Side-chain replacements in an antibody against an aryl carrier domain

Our target is an aryl carrier domain-containing protein from Pseudonocardiaceae: MADELTLEAVREQVAELLYEDPSELTDDEDLIDWGLDSVRIMTLVEQWRKQGVQITFADLAERPTLADWWKVIEPKLG

We start from this antibody Fv, with each chain numbered sequentially: VH: EVTLKESGPALVKPTQTLTLTCTFSGFSLSVKDVKAGWIRQPPGKALEWLANILPKDKKYYNPSLKNRLTISKDTSKNQVVLTMTNMDPVDTATYYCARHTLLKIGVWGQGTMVTVSS VL: DIQMTQSPSSLSASVGDRVTITCLASEDIYDLLAWYQQKPGKAPKLLIYAADTLESGVPSRFSGSGSGTDYTLTISSLQPEDFATYYCQQLFRLPWTFGGGTKVEIK

In silico complex, binder last:
């Protein structure tokens, strides 16, 4: 079981899926512009669900930025 | 308000290359920041997705047509351009440009009918 | 590719009727489904996205439901202006694919 999920961990996981340096991803950029697609988003949802984070694909799809994702994820960590 | 308008030839002969242009109009809009695509509809038939172009010059093509399609942006003219090689009568359709998001195709052009005939 | 099977292919109904159109995806599309209305000679118009979210400006008699592979568009009280062809579309995986359409005719 992974340690507490953080925004930095989310950034690193997204960067890994995109084959990008985490430092290149800013909080407010549309991740679709970097090549993130629905299939990759679903992969992340499944991974985070296994860590006990109760999120759905729909929670993430409308505004796919790190900042907006963190607003959805953080309240569900408890 | 954003509007899209397709332009190009109404008639193309078999084997020719089709070039279609989608012009984006609206305040504060730059085509460099737009997620755009092309969809076609043969007369009386269902819609078929052709290609998408995203910011950072990411391009995606329907694999059934991949060798024939090229999508690009012309930011100086605020346009998205589609070329389709080796046209055939089965490619006769209305061609739409569109603006999309991950969730929807929210804005469509009026469409342009392209007939492929000798 | 994800196949979208839409039924019925056509239907006839009276003004005021409840109309139901179904869309079956060949694999799970995770609610990434949109519904469009198209009238003759016009571009498609978005009605519903994310399976059940009504696009701004669309009348509330239109609703979407479903999950997984099975999705439904409902028109609760058919109006004369609803005479059109309706299409579903999945946006989960490229190539994006559309259903074959349902032509709604007023009896």
């Amino acid at each position: 079981m992974a340690d507490e999920l953080t925004l930095e961990a989310v950034r690193e996981q997204v960067a890994e899926l995109l084959y990008e340096d985490p430092s290149e991803l800013t909080d407010d950029e549309d991740l679709i512009d970097w090549g993130l697609d629905s299939v990759r988003i679903m992969t992340l949802v499944e991974q985070w669900r296994k860590q006990g984070v109760q999120i759905t694909f729909a929670d993430l799809a409308e505004r796919p930025t790190l900042a907006d994702w963190w607003k959805v994820i953080e309240p569900k960590l408890g | 308000e954003v509007t899209l308008k397709e332009s190009g030839p109404a008639l193309v002969k078999p084997t020719q290359t089709l070039t279609l242009t989608c012009t984006f109009s609206g305040f504060s809009l730059s085509v460099k920041d737009v997620k755009a695509g092309w969809i076609r509809q043969p007369p009386g038939k269902a819609l078929e997705w052709l290609a998408n172009i995203l910011p950072k010059d990411k391009k995606y093509y329907n694999p059934s047509l991949k060798n024939r399609l090229t999508i690009s942006k012309d930011t100086s003219k605020n346009q998205v351009v589609l070329t389709m090689t080796n046209m055939d009568p089965v490619d006769t359709a209305t061609y739409y440009c569109a603006r999309h998001t991950l969730l929807k195709i929210g804005v469509w052009g009026q469409g342009t009918m392209v007939t492929v005939s000798s | 590719d994800i196949q979208m099977t839409q039924s019925p292919s056509s239907l006839s109904a009276s003004v005021g009727d409840r109309v139901t159109i179904t869309c079956l995806a060949s694999e799970d599309i995770y609610d990434l489904l949109a519904w469009y209305q198209q009238k003759p000679g016009k571009a498609p118009k978005l009605l519903i996205y994310a399976a059940d979210t009504l696009e701004s400006g669309v009348p509330s008699r239109f609703s979407g439901s479903g999950s997984g592979t099975d999705y439904t568009l409902t028109i609760s009280s058919l109006q004369p202006e609803d005479f059109a062809t309706y299409y579903c579309q999945q946006l989960f995986r490229l190539p994006w694919t559309f259903g074959g359409g349902t032509k709604v005719e007023i009896k």

All the structures and binding effects we discuss are computed predictions, and none has been measured.

We begin with heavy p.Lys56Arg / light p.Leu91Tyr, which underperforms the starting design in silico. Heavy Lys56, in CDR-H2, forms a salt bridge with target Glu29 and rests against Asp33 and Trp34, while light Leu91, in CDR-L3, only grazes target Ser38. Arginine keeps the charge, so shape or bulk may be the trouble, but the mutant cannot be placed reliably.

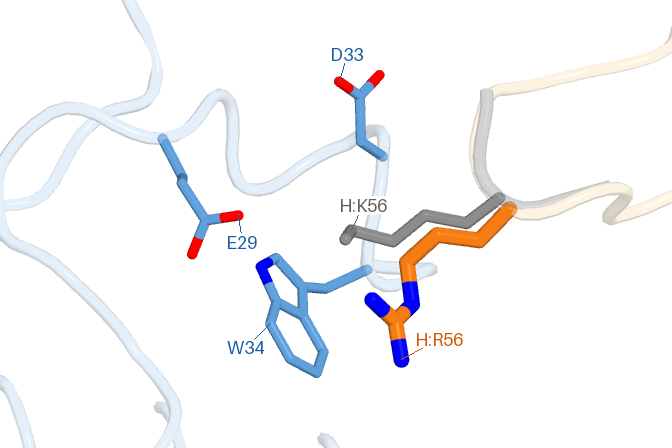
Heavy p.Lys56Arg is overlaid on the earlier pose, with the old side chain gray, the new one orange, and target Glu29, Asp33 and Trp34 blue. Throughout, dashed lines are the polar contacts of just the one model drawn; some don't hold up in repeat predictions, and the text doesn't count them.

With heavy p.Leu54Phe / light p.Tyr30Leu / light p.Leu91Phe, predicted affinity is far lower. Light Tyr30, in CDR-L1, lies against target Met42, and the two original leucines just brush target Ile32 and Ser38, respectively. Their sites may lack room for aromatic rings, though we have no dependable structure to check.

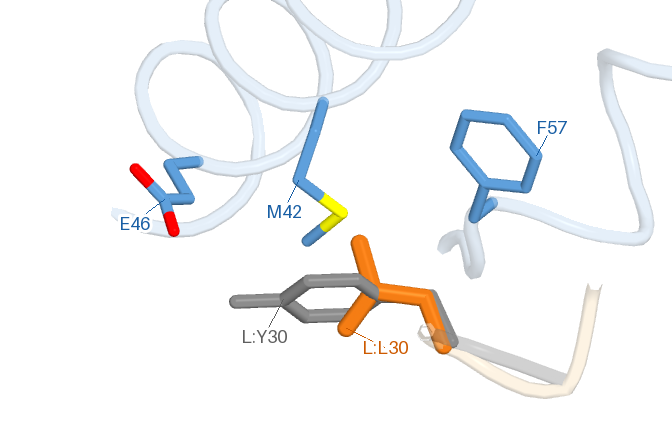
Light p.Tyr30Leu is overlaid on the earlier pose beside target Met42, Glu46 and Phe57.

Next, heavy p.Leu102Tyr / light p.Phe92Leu underperforms by a wide margin in silico. Heavy Leu102, in CDR-H3, meets target Ile32 and Ala61, and light Phe92 covers target Ser38, Val39 and Met42. The new arrangement is uncertain, but enlarging one side chain and shrinking the other could spoil a largely hydrophobic fit.

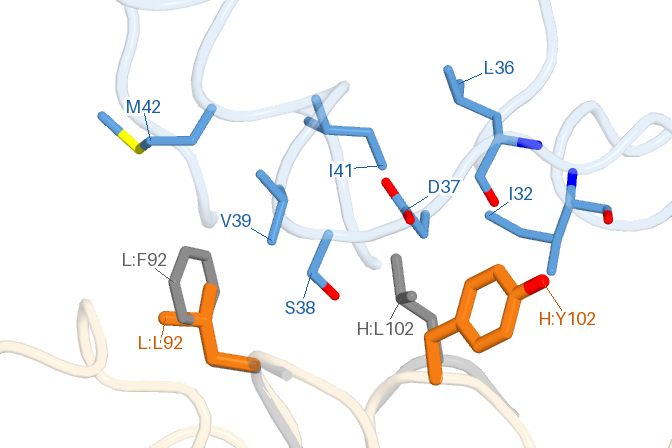
Heavy p.Leu102Tyr / light p.Phe92Leu is laid onto the earlier pose near target Ile32, Ser38, Val39 and Met42.

Light p.Tyr30Asn / light p.Phe92Tyr leaves predicted affinity about level, so the starting design remains the running best. Light Asn30 still reaches target Met42, while light Tyr92 keeps target Ser38 and Val39 but loses Met42. An aromatic ring therefore seems dispensable at light position 30.

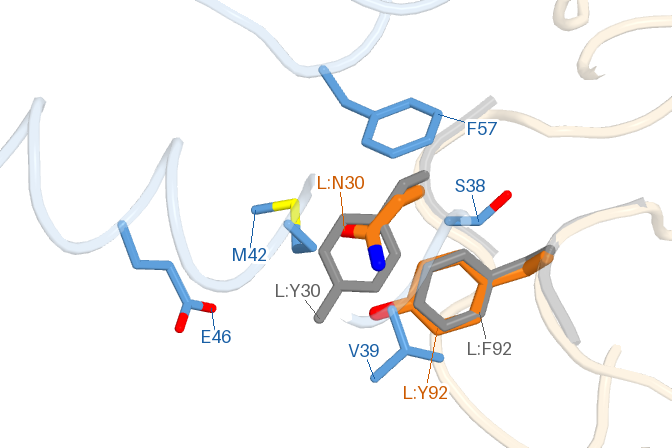
Light p.Tyr30Asn / light p.Phe92Tyr appears with target Ser38, Val39, Met42, Glu46 and Phe57.

For heavy p.Pro55Leu / heavy p.Tyr60Ile, predicted affinity is lower. Both sit in CDR-H2, where the proline leans on target Asp33 and the tyrosine skims target Gly35. Proline restricts the backbone, so removing it might loosen the loop, although the mutant's contacts are unresolved.

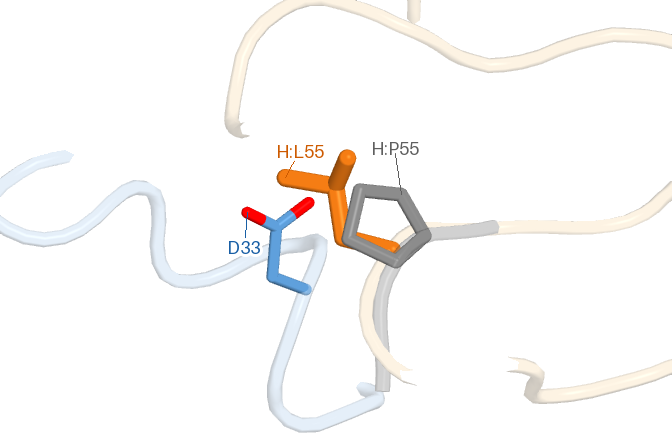
Heavy p.Pro55Leu is superimposed on the earlier pose beside target Asp33.

Now heavy p.Tyr60His / light p.Leu32Val outperforms the start in silico and becomes the running best. Heavy His60 has no lasting target contact, and light Val32 meets target Phe57 as the leucine did. Elsewhere, heavy Lys58 gains contact with target Gly35, and heavy Leu102 with target Asp37. Perhaps the smaller side chains let the antibody settle differently, but we cannot credit either alone.

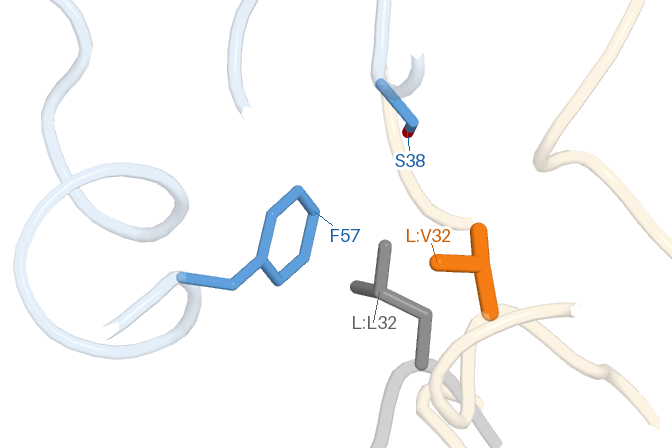
Light p.Leu32Val appears with target Ser38 and Phe57.

On that background, heavy p.Leu54Ala / heavy p.Lys56Thr gives much lower predicted affinity, and no trustworthy complex emerges. Alanine shortens a side chain that brushes target Ile32, Asp33 and Gly35. Threonine cannot reproduce the lysine's salt bridge to target Glu29, a plausible cost on this acidic surface.

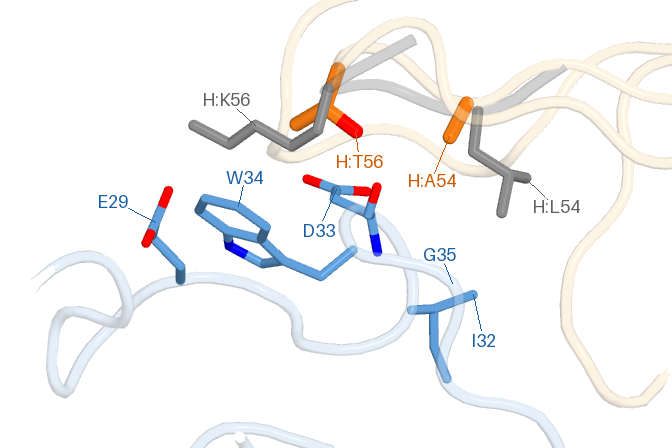
Heavy p.Leu54Ala / heavy p.Lys56Thr is overlaid on the earlier pose with target Glu29, Ile32, Asp33, Trp34 and Gly35.

Heavy p.Lys35Arg / heavy p.Gly106Ser / light p.Tyr30Val outperforms the running best in silico, and we carry all three forward. Heavy Arg35, in CDR-H1, preserves the salt bridges to target Asp30 and Asp33 and the contact with Ile32. Its broad guanidinium group may suit that pair of carboxylates. Light Val30 keeps target Met42 and adds Phe57, extending the hydrophobic contact. Heavy position 106 has no stable partner on the target before or after, and the individual contributions remain unknown.

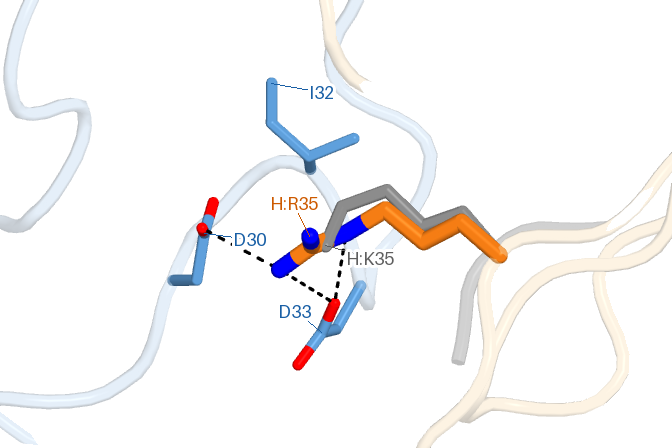
Heavy p.Lys35Arg is shown with target Asp30, Ile32 and Asp33.

With heavy p.Leu103Ile / light p.Leu91His / light p.Arg93Met, predicted affinity is far lower. Heavy position 103 loses its faint touch on target Phe57 and Ala61. Light His91 still grazes target Ser38, and light Met93 meets target Val39 as the arginine did. A positive charge is gone, but these contacts do not explain so large a drop.

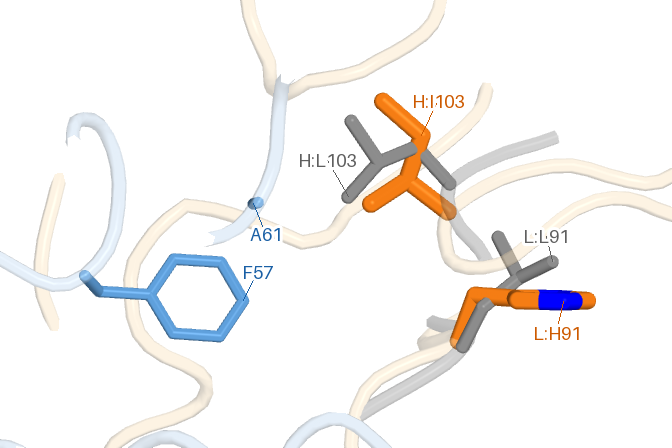
Heavy p.Leu103Ile / light p.Leu91His appears with target Phe57 and Ala61.

Heavy p.Lys56Met / heavy p.Leu103Ile / light p.Val32Arg underperforms severely in silico, with no convincing placement on the target. In the running best, heavy Lys56 pairs with target Glu29 and shares a backbone hydrogen bond with target Asp33. Methionine removes its charge, while light Arg32 puts a long, charged group where valine meets target Phe57. Either could hurt, as could the repeated isoleucine.

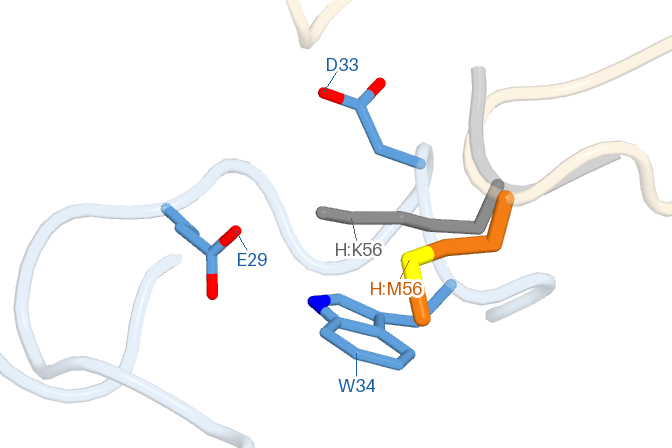
Heavy p.Lys56Met is laid onto the earlier pose near target Glu29, Asp33 and Trp34.

When we try heavy p.Lys56Ile / light p.Leu91Gln, predicted affinity is again much lower. Isoleucine cannot pair with target Glu29, and glutamine brings a polar group to the marginal contact with target Ser38. The geometry is uncertain, but the result fits a preference for lysine at heavy position 56.

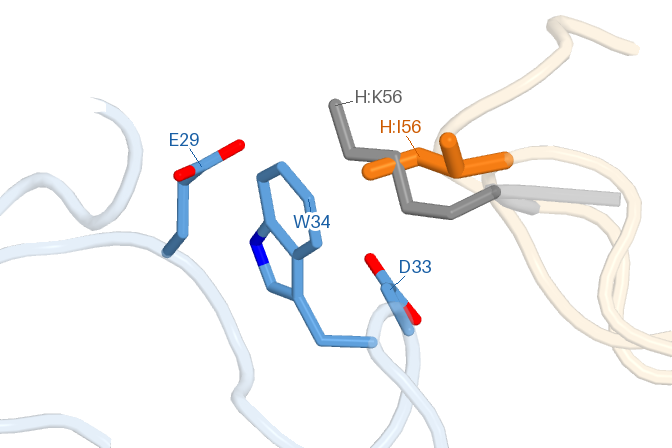
Heavy p.Lys56Ile is superimposed on the earlier pose with target Glu29, Asp33 and Trp34.

The mutant heavy p.Arg35Val / light p.Val32Met greatly underperforms in silico. Valine cannot supply the salt bridges to target Asp30 and Asp33, and the longer methionine may crowd target Phe57. Without a reliable structure, both explanations remain inferences.

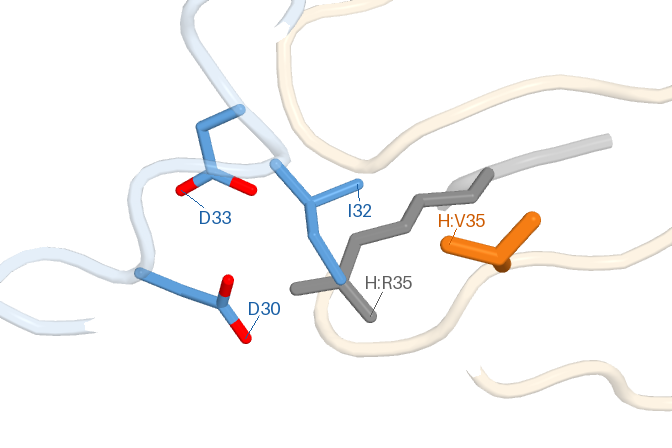
Heavy p.Arg35Val is shown with target Asp30, Ile32 and Asp33.

For heavy p.Leu54Met / heavy p.Lys58Met, predicted affinity is far lower. In the running best, heavy Lys58 forms a salt bridge with target Glu20 and lies against Trp34. Heavy Met58 meets target Gly35 instead, and heavy Met54 presses on target Ile32. The changes spread: heavy Lys56 loses its salt bridge and backbone hydrogen bond, and heavy Leu102 leaves target Asp37. A new hydrogen bond from light Tyr49 to target Glu62 apparently cannot compensate.

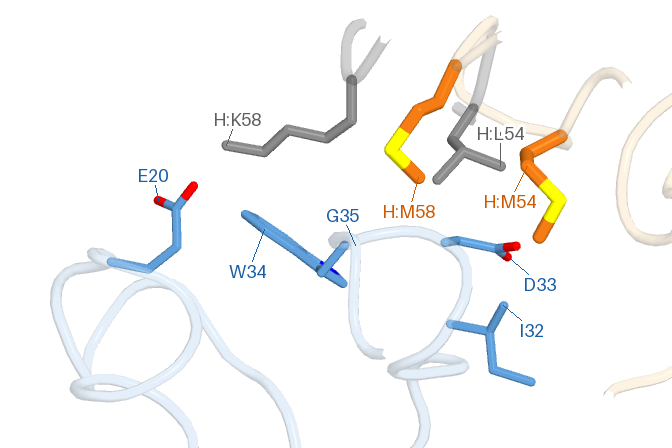
Heavy p.Leu54Met / heavy p.Lys58Met appears with target Glu20, Ile32, Asp33, Trp34 and Gly35.

Heavy p.Arg35Pro / light p.Phe92Leu / light p.Arg93Ser underperforms sharply in silico, and its contacts cannot be assigned. Proline removes the charge facing target Asp30 and Asp33 and may distort the backbone. The smaller light-chain residues probably cover less of the surface around target Val39.

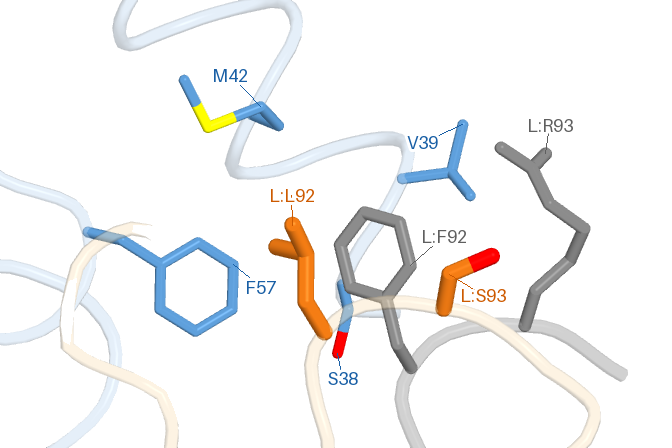
Light p.Phe92Leu / light p.Arg93Ser is shown with target Ser38, Val39, Met42 and Phe57.

With heavy p.His60Tyr / heavy p.Thr101Ser, predicted affinity is higher, and both replacements stay. The restored tyrosine skims target Gly35 again, heavy position 101 has no persistent target contact either way, and heavy Lys56 loses its backbone hydrogen bond to target Asp33. These contacts do not account for the gain, though histidine is evidently not required at heavy position 60.

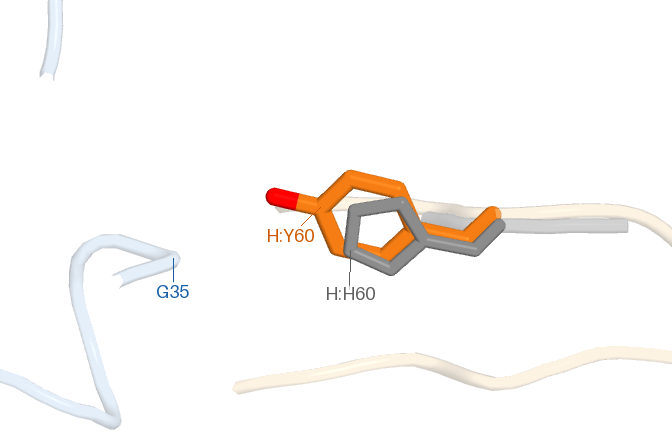
Heavy p.His60Tyr appears beside target Gly35.

That mutant is our overall best, and it far outperforms the start in silico, with a confidently modelled interface. It carries heavy p.Lys35Arg / heavy p.Thr101Ser / heavy p.Gly106Ser / light p.Tyr30Val / light p.Leu32Val.

Here is its sequence: VH: EVTLKESGPALVKPTQTLTLTCTFSGFSLSVKDVRAGWIRQPPGKALEWLANILPKDKKYYNPSLKNRLTISKDTSKNQVVLTMTNMDPVDTATYYCARHSLLKISVWGQGTMVTVSS VL: DIQMTQSPSSLSASVGDRVTITCLASEDIVDVLAWYQQKPGKAPKLLIYAADTLESGVPSRFSGSGSGTDYTLTISSLQPEDFATYYCQQLFRLPWTFGGGTKVEIK

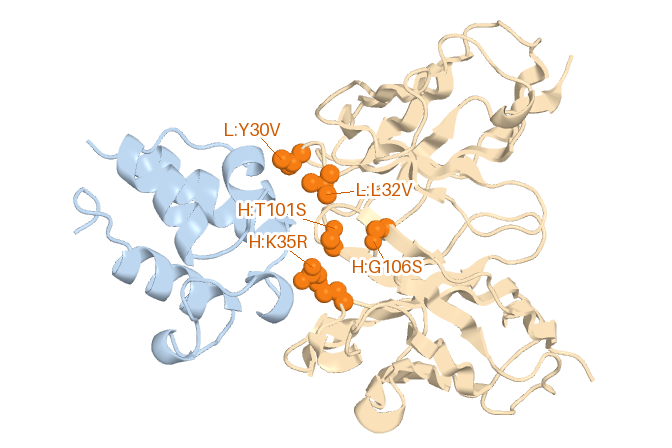
The whole final complex shows the target in pale blue, the antibody in pale orange, and side chains that differ from the start as orange spheres.

So what does this target want? The predictions favor positive side chains facing its acidic residues: heavy Arg35 against target Asp30 and Asp33, heavy Lys56 against target Glu29, and heavy Lys58 against target Glu20. Both lysines also rest on target Trp34, and heavy Pro55 sits on target Asp33.

They also favor well-sized hydrophobic groups on the target's helices. Heavy Leu102 nestles among target Ile32, Asp37, Ser38, Ile41 and Ala61. Heavy Leu103 and the compact light Val30 and Val32 gather around target Phe57. Aromatic light Phe92 covers target Ser38, Val39 and Met42, with light Arg93 joining it on Val39.

Because every mutant combines replacements, advice on single positions is tentative. Still, the predictions argue against neutralizing heavy positions 35, 56 or 58, shrinking the aromatic residue at light 92, disturbing light Leu91 or heavy Leu54, and putting larger side chains at light 32 or heavy 102.